Q: The target is a RapZ C-terminal domain-containing protein from Streptomyces: MTTITITSFGTGHADAPQSANPVVVDTQPLRNPPEDPAVRARMTQMTGLDRDVAFYVMTTPGAERLVEDALLAVYDRLITQPDTDIDVHVSCTGGRHRSVAVSEELASRLRALDAVTADVQVVHRHIDRPILPSTREGNA

The starting nanobody, numbered sequentially rather than by an antibody scheme, is: EVQLVESGGGLVQAGGSLRLSCVASGIIIRLYAMAWYRQPPGNERDWVATIWKDETKYADSVKGRFTVSRDNAKNTLYLQMNSLEPEDTATYYCWDNRSEIWGQGTLVTVSS

Structure prediction before any mutation:
């Protein structure tokens, strides 16, 4: 049985995950600014595990295509390399919001595939790290 | 080919209720964010409501009066509109976040 390990991380940290041939998912282009400044301030203190953050990330234009592209890449690996475990590296700058939300959504969709028997594990590498100043929502 | 077809619009008196439907083909709507927008006569298209999975969010002007939902077996998005007001008069559009397309729209007219 193939193991799929999805690791979320922040490119602003020095200790990115390492593997020989990961599926790479860059969530930096996704933006989900709140309509209300007070809502934006609250979401900065949350993570991508929070339902409100996940909602804002996944309703951003382009988010669905990004997740679907990742799904197709993983599925292609399962077909072409059926005896090899798969590492998926999902990044944003801080590793707390976009990459976390996308990783959870990708895992949910992989687990729902009936035709594939794989063990899907999710690791949130930088979810507890300080918020970095380079996030767009943090600078607005 | 993705298609969204809205229906259920019509003329209704203020205080009344109406249920709009959006039948989707070419996508499985349970997987994606879906939304309702409306365009009042002579005005821009305004966001009304979004559903993603089991989460819903609403514009302030419709909170407590409108409910978005979907029937995954029928691949259909709904908008239940209660306590309708004349300012709810608009063409209502269904929108699919995955393909980023609009439906054709269905007209709702609320009379005093």
């Amino acid at each position: 049985m193939t193991t799929i390990t999805i690791t979320s991380f922040g490119t602003g940290h020095a200790d990115a995950p390492q593997s020989a041939n990961p599926v790479v998912v860059d969530t930096q282009p996704l933006r989900n600014p709140p309509e209300d400044p007070a809502v934006r301030a609250r979401m900065t203190q949350m993570t991508g595990l929070d339902r409100d953050v996940a909602f804002y990330v996944m309703t951003t234009p382009g988010a669905e295509r990004l997740v679907e592209d990742a799904l197709l890449a993983v599925y292609d690996r399962l077909i072409t390399q059926p005896d090899t475990d798969i590492d998926v590296h999902v990044s944003c700058t801080g590793g707390r919001h976009r990459s976390v939300a996308v990783s959870e959504e990708l895992a949910s969709r992989l687990r729902a595939l009936d035709a594939v028997t794989a063990d899907v594990q999710v690791v949130h590498r930088h979810i507890d790290r300080p918020i970095l100043p380079s996030t767009r929502e943090g600078n607005a | 080919e993705v298609q969204l077809v809205e229906s259920g619009g019509g003329l209704v008196q203020a205080g009344g209720s109406l249920r709009l439907s959006c039948v989707a083909s070419g996508i499985i709507i349970r997987l994606y964010a879906m939304a309702w927008y409306r365009q009042p006569p002579g005005n821009e298209r305004d966001w009304v409501a979004t559903i993603w999975k089991d989460e819903t969010k609403y514009a302030d002007s419709v909170k407590g009066r409108f409910t978005v939902s979907r029937d995954n077996a029928k691949n259909t998005l709904y908008l239940q509109m209660n306590s309708l007001e004349p300012e709810d008069t608009a063409t209502y559009y269904c929108w699919d976040n995955r393909s980023e397309i609009w439906g054709q729209g269905t007209l709702v007219t609320v009379s005093s």

A: Every structure and binding effect here is computed rather than measured, and may be mistaken.

Q: In what direction, if any, would swapping the binder's Lys53 to Arg, Glu55 to Ser, Lys57 to Glu and Ser99 to Asp move binding?

A: Downward, by prediction. In the template, the best design so far, CDR2's Lys53, Glu55 and Lys57 form salt bridges with the target's Glu105, Arg51 and Asp52, respectively; Ser99 has no steady partner. The variant has no reliable binding geometry. Glu57 might repel the target's Asp52, but no swap is isolated.

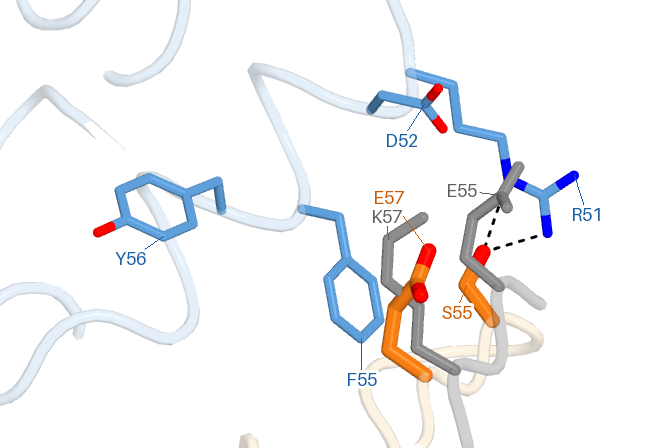
Glu55 to Ser and Lys57 to Glu near the target's Arg51, Asp52 and Phe55, with old side chains gray, new ones orange and target residues blue. Throughout, dashed lines are the polar contacts of just the one model drawn; the text goes by what most predictions agree on, which may be fewer bonds.

Q: Is Tyr32 to Ala in CDR1 something I'd regret ordering?

A: Not really; predicted binding is about unchanged. The tyrosine rests against the target's Glu64 and hydrogen-bonds to its Glu68, while alanine only grazes Glu64. The ring seems dispensable, though the template keeps it.

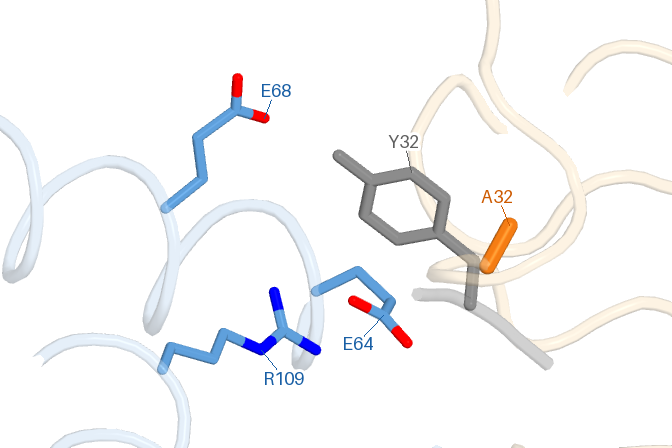
Tyr32 to Ala beside the target's Glu64, Glu68 and Arg109.

Q: What's your best estimate: does Ala33 to Val strengthen, weaken or preserve binding?

A: Weakens it, by this estimate. Ala33 sits against the target's Thr59, and its backbone hydrogen-bonds to the target's Glu64. The valine variant cannot be placed confidently; a branched side chain may crowd this close approach.

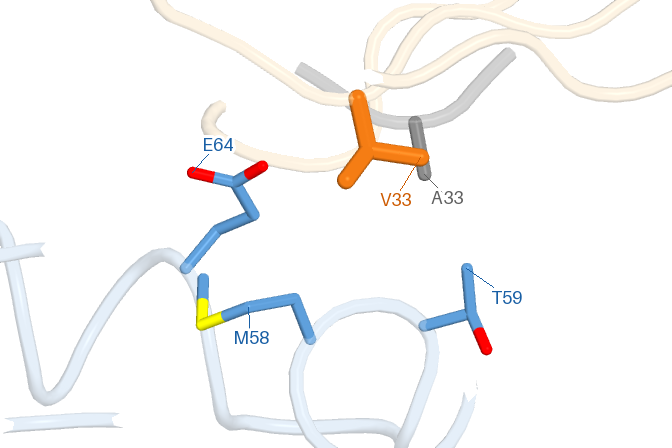
Ala33 to Val near the target's Met58, Thr59 and Glu64.

Q: After Trp52 to Ile, does the binder hold on more or less avidly?

A: Less avidly, the prediction suggests. This CDR2 tryptophan covers the target's Ala54, Phe55, Met58 and Thr59, a largely hydrophobic helix face. Isoleucine gives no dependable pose, and probably cannot cover what the broad ring does.

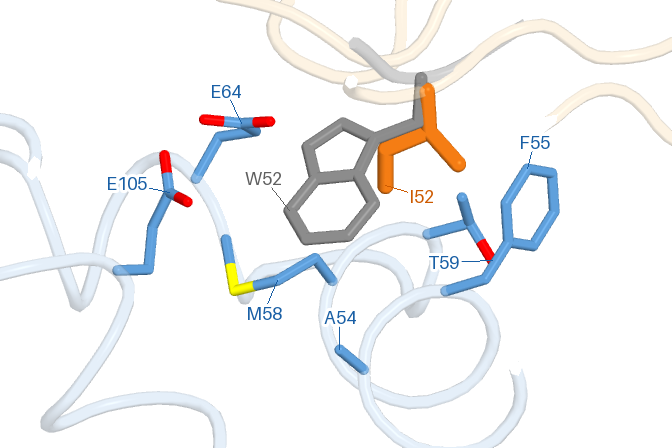
Trp52 to Ile, overlaid on the template's pose, near the target's Ala54, Phe55, Met58 and Thr59.

Q: Does Glu100 to Tyr in CDR3 tend to improve or spoil binding?

A: It is predicted to spoil it. Glu100 makes a salt bridge with the target's Arg65, which neutral tyrosine cannot reproduce. The new arrangement is uncertain, so either lost charge or added bulk could be responsible.

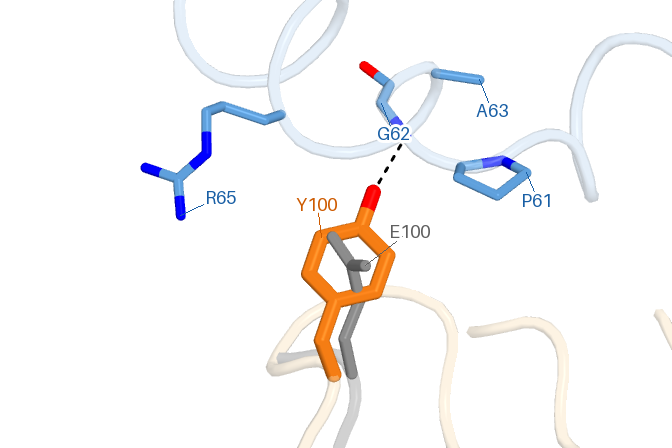
Glu100 to Tyr near the target's Pro61, Gly62 and Arg65.

Q: Which way would Leu31 to Tyr, Ala33 to Leu, Thr50 to Leu and Thr56 to Tyr together move binding?

A: Downward, as modelled. Leu31 brushes the target's Glu64 and Arg109, and Thr56 its Phe55. Ala33 and Thr50 both lie against the target's Thr59, with Thr50 also meeting Phe55. No convincing complex emerges. Crowding at position 33 would echo the valine result, but every swap here adds bulk.

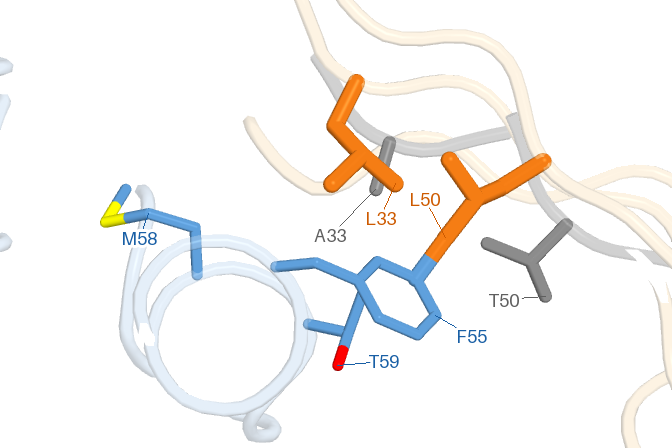
Ala33 to Leu and Thr50 to Leu near the target's Phe55, Met58 and Thr59.

Q: Would I regret ordering Asn97 to Phe in CDR3?

A: No, it improves predicted binding and becomes the template. Asparagine hydrogen-bonds to the backbone of the target's Met58; phenylalanine instead leans on its Thr59. The binder's Glu100 gains a hydrogen bond to the target's Gly62 backbone, Ala33 loses touch with Thr59, and Glu55 no longer sits near the target's like-charged Asp52. Burying a nonpolar ring may be worth more here than the old polar bond.

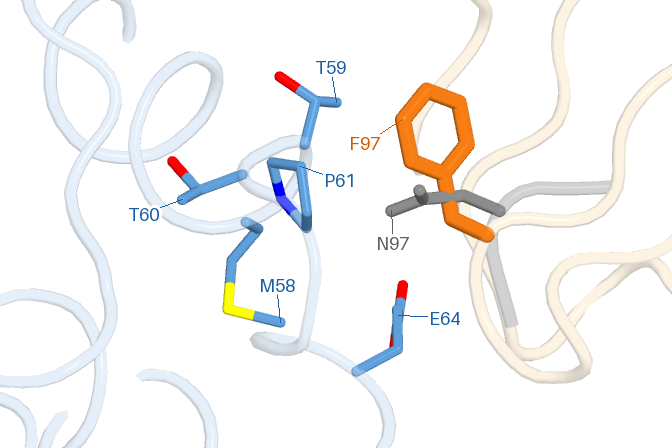
Asn97 to Phe near the target's Met58, Thr59, Pro61 and Glu64.

Q: Do you estimate that Ala33 to Gly, Glu55 to Leu, Phe97 to Met and Arg98 to Lys strengthen, weaken or preserve binding?

A: They weaken it greatly, by this estimate. The swaps put at risk Ala33's backbone bond to the target's Glu64, Phe97's contact with its Thr59, and the salt bridges from Glu55 and Arg98 to its Arg51 and Glu68. Without a trustworthy pose, the blame cannot be divided.

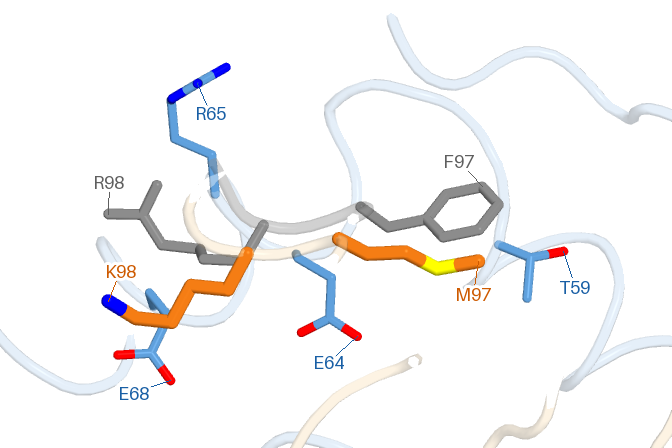
Arg98 to Lys and Phe97 to Met near the target's Thr59, Glu64, Arg65 and Glu68.

Q: After Thr50 to Tyr, is binding more or less avid?

A: Far less avid, in the model. Thr50 fits against the target's Phe55, and with tyrosine the binder finds no clear placement. There is probably too little room for a large ring.

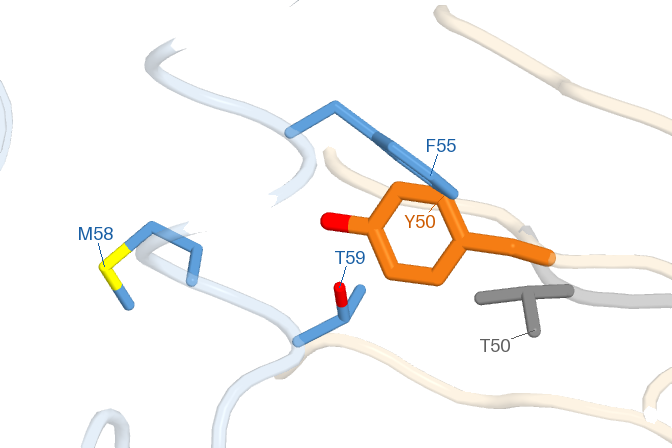
Thr50 to Tyr near the target's Phe55, Met58 and Thr59.

Q: Could you tell me whether Tyr32 to Lys improves or spoils binding?

A: It is expected to spoil it. Lysine keeps contact with the target's Glu64 and turns the hydrogen bond to its Glu68 into a salt bridge, but the binder's Lys57 loses its bridge to the target's Asp52. Since alanine is tolerated, the missing ring is an unlikely cause; the new charge may shift how the binder sits.

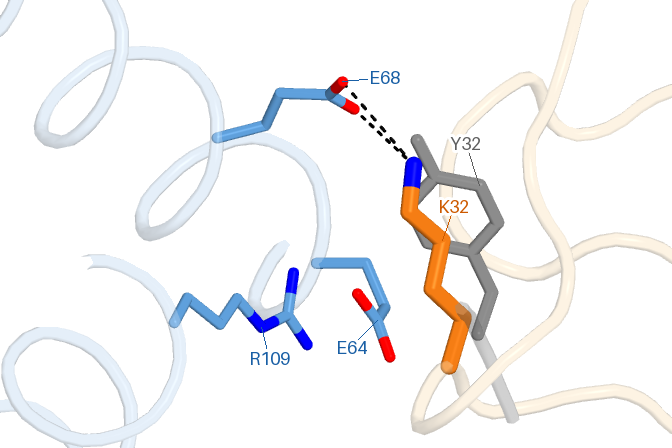
Tyr32 to Lys beside the target's Glu64, Glu68 and Arg109.

Q: In what direction would Glu55 to Arg move binding?

A: Sharply downward, by prediction. Glu55 lies along the target's Arg51 and Phe55, pairing with Arg51's charge. The variant's pose is unresolved, but arginine would plausibly replace that attraction with repulsion.

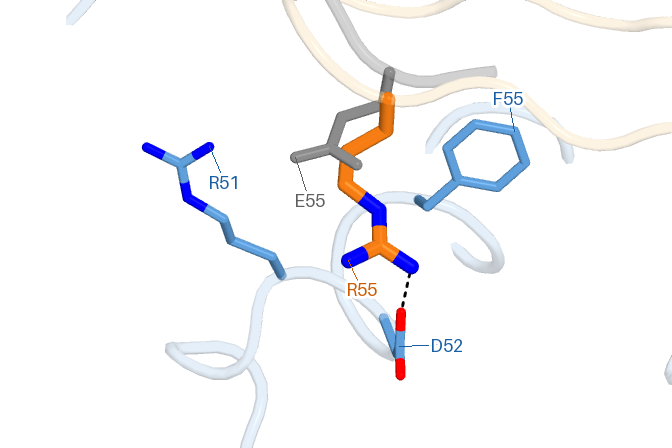
Glu55 to Arg near the target's Arg51, Asp52 and Phe55.

Q: Binding-wise, is Arg98 to Gly an order I'd regret?

A: Probably; computed binding gets much worse. Although close to the target's positive Arg65, Arg98 stretches across its Glu64 and Glu68 and forms a salt bridge with the latter. Glycine removes that side chain and may loosen CDR3, and no credible complex appears.

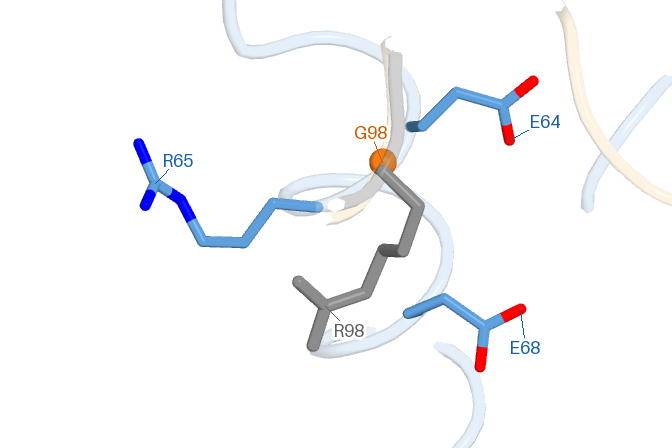
Arg98 to Gly near the target's Glu64, Arg65 and Glu68.

Q: What's your estimate for Tyr32 to Ile, Asp54 to Gln, Arg98 to Lys and Ser99 to Arg: stronger, weaker or preserved?

A: Much weaker, by this estimate. Tyr32 and Arg98 both engage the target's Glu64 and Glu68, Ser99 skims its Arg65, and Asp54 has no lasting contact. The variant's placement is unreliable. Disturbing both partners of Glu68 while adding positive charge near Arg65 could hurt, though neither effect is isolated.

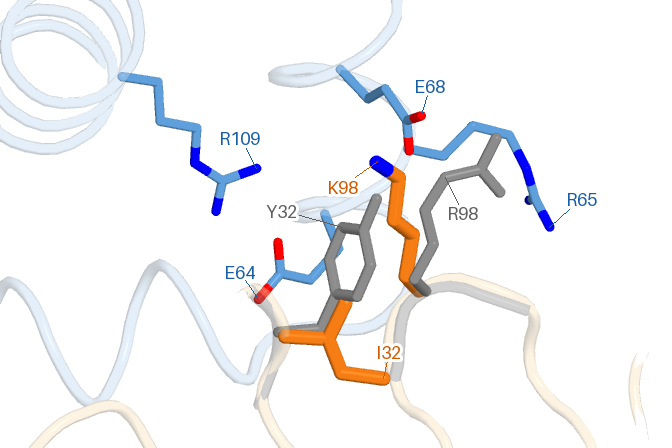
Arg98 to Lys and Tyr32 to Ile, overlaid on the template's pose, near the target's Glu64, Arg65, Glu68 and Arg109.

Q: After Leu31 to Tyr, Lys53 to Arg, Glu55 to Ile and Ser99 to Asp, does it bind more or less avidly?

A: More avidly, the model suggests, and all four enter the template. Where Leu31 made only glancing contact, Tyr31 forms a backbone hydrogen bond with the target's Arg109, which the binder's Tyr32 now also touches. Arg53 keeps the salt bridge to the target's Glu105 and adds a hydrogen bond to its Ser108. Ile55 gives up a salt bridge but still rests on the target's Arg51 and Phe55. Asp99, like serine, just grazes the target's Arg65.

No single swap can take the credit. Tyr31, Arg53 and Asp99 all appear in earlier losing combinations, so a losing group can contain acceptable swaps.

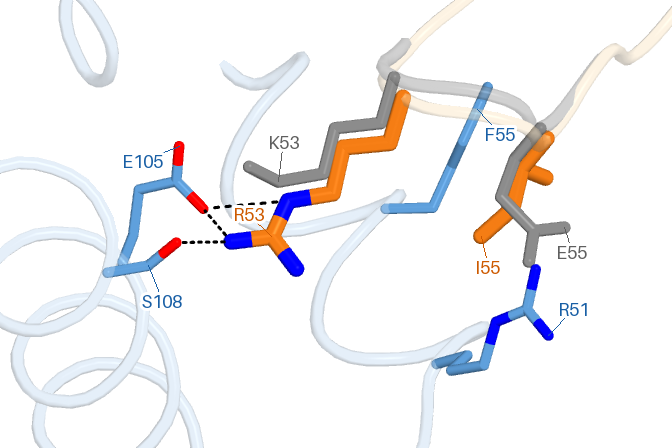
Glu55 to Ile and Lys53 to Arg near the target's Arg51, Phe55, Glu105 and Ser108.

Q: Do Ala33 to Ser, Asp54 to Leu, Lys57 to Arg and Arg98 to Ser tend to improve or spoil binding?

A: They are predicted to spoil it badly. In this template Asp54 pairs with the target's Arg51, Lys57 with its Asp52 and Arg98 with its Glu68, while Ala33's backbone bonds to its Glu64. No pose is well supported. Removing the charges at 54 and 98 is a plausible cause, but the effects cannot be separated.

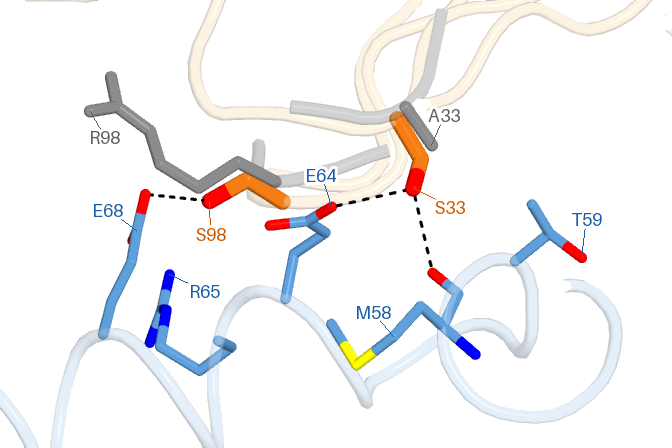
Ala33 to Ser and Arg98 to Ser near the target's Thr59, Glu64, Arg65 and Glu68.

Q: Which way would Phe97 to Leu, Arg98 to Ser, Asp99 to Ile and Glu100 to Asn move binding?

A: Far downward, as computed. This CDR3 stretch supplies Phe97 against the target's Thr59 and Glu64, Arg98 bridging to its Glu68, Asp99 brushing its Arg65 and Glu100 bonded to its Gly62 backbone. The rewritten loop leaves the docking uncertain. The outcome fits the earlier losses on replacing Arg98, though the other swaps may contribute.

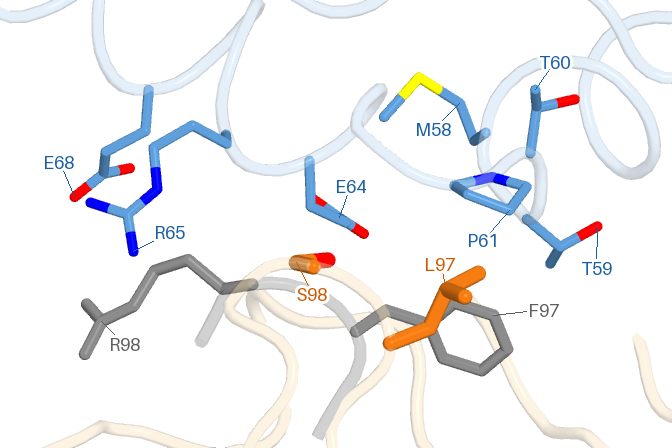
Phe97 to Leu and Arg98 to Ser, overlaid on the template's pose, near the target's Thr59, Glu64, Arg65 and Glu68.

Q: Is Ile51 to Gln in CDR2 something I'd regret ordering?

A: No, predicted binding improves, and it joins the template. Neither side chain touches the target steadily, so the contacts don't explain the gain. An indirect effect on the loop's shape is only a guess.

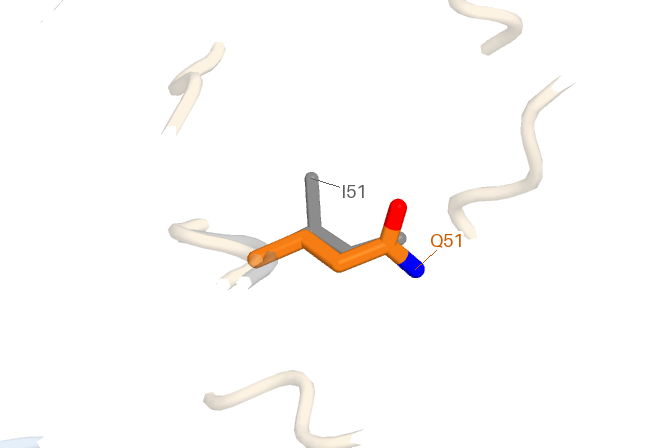
Ile51 to Gln, with no target residue close enough to be drawn.

Q: Which design comes out best overall?

A: That one, carrying Leu31 to Tyr, Ile51 to Gln, Lys53 to Arg, Glu55 to Ile, Asn97 to Phe and Ser99 to Asp. It is predicted to bind far better than the start, with moderate confidence in its interface.

Its sequence is: EVQLVESGGGLVQAGGSLRLSCVASGIIIRYYAMAWYRQPPGNERDWVATQWRDITKYADSVKGRFTVSRDNAKNTLYLQMNSLEPEDTATYYCWDFRDEIWGQGTLVTVSS

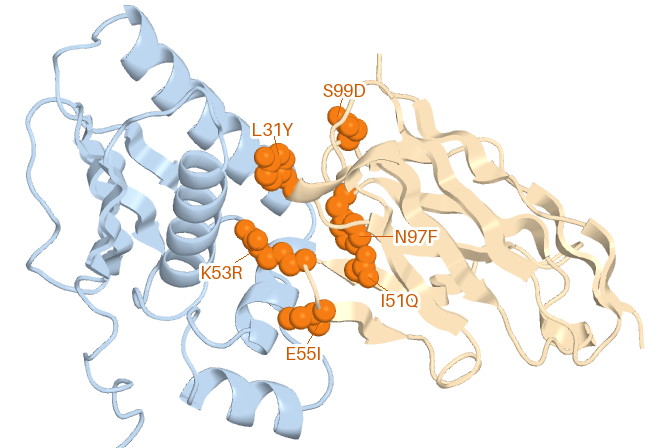
The whole final complex, with the target pale blue, the binder pale orange and side chains that differ from the start as orange spheres.

Q: What does this target want from a binder?

A: The predictions favor aromatic cover for the target's helix face from Ala54 to Thr59, supplied by the binder's Trp52 and Phe97. Beside them, compact Ala33 and Thr50 seem to suit the close fit, with Ala33's backbone bonded to the target's Glu64.

Around that core, they favor complementary charges: the binder's Arg98 at the target's Glu68, Arg53 at its Glu105 and Ser108, Asp54 at its Arg51, and Asp99, which in the final model forms a salt bridge with its Arg65. Of these, only Arg98 has support from a lone swap. The binder's Tyr31 and Tyr32 meet the target's Arg109, and Ile55 and Lys57 rest on its Phe55. Gln51 is favored for unexplained reasons.

The predictions argue against extra bulk at binder positions 33 and 50, shrinking Trp52, lysine at 32, arginine at 55, tyrosine at 100 and, especially, stripping away the side chain of Arg98.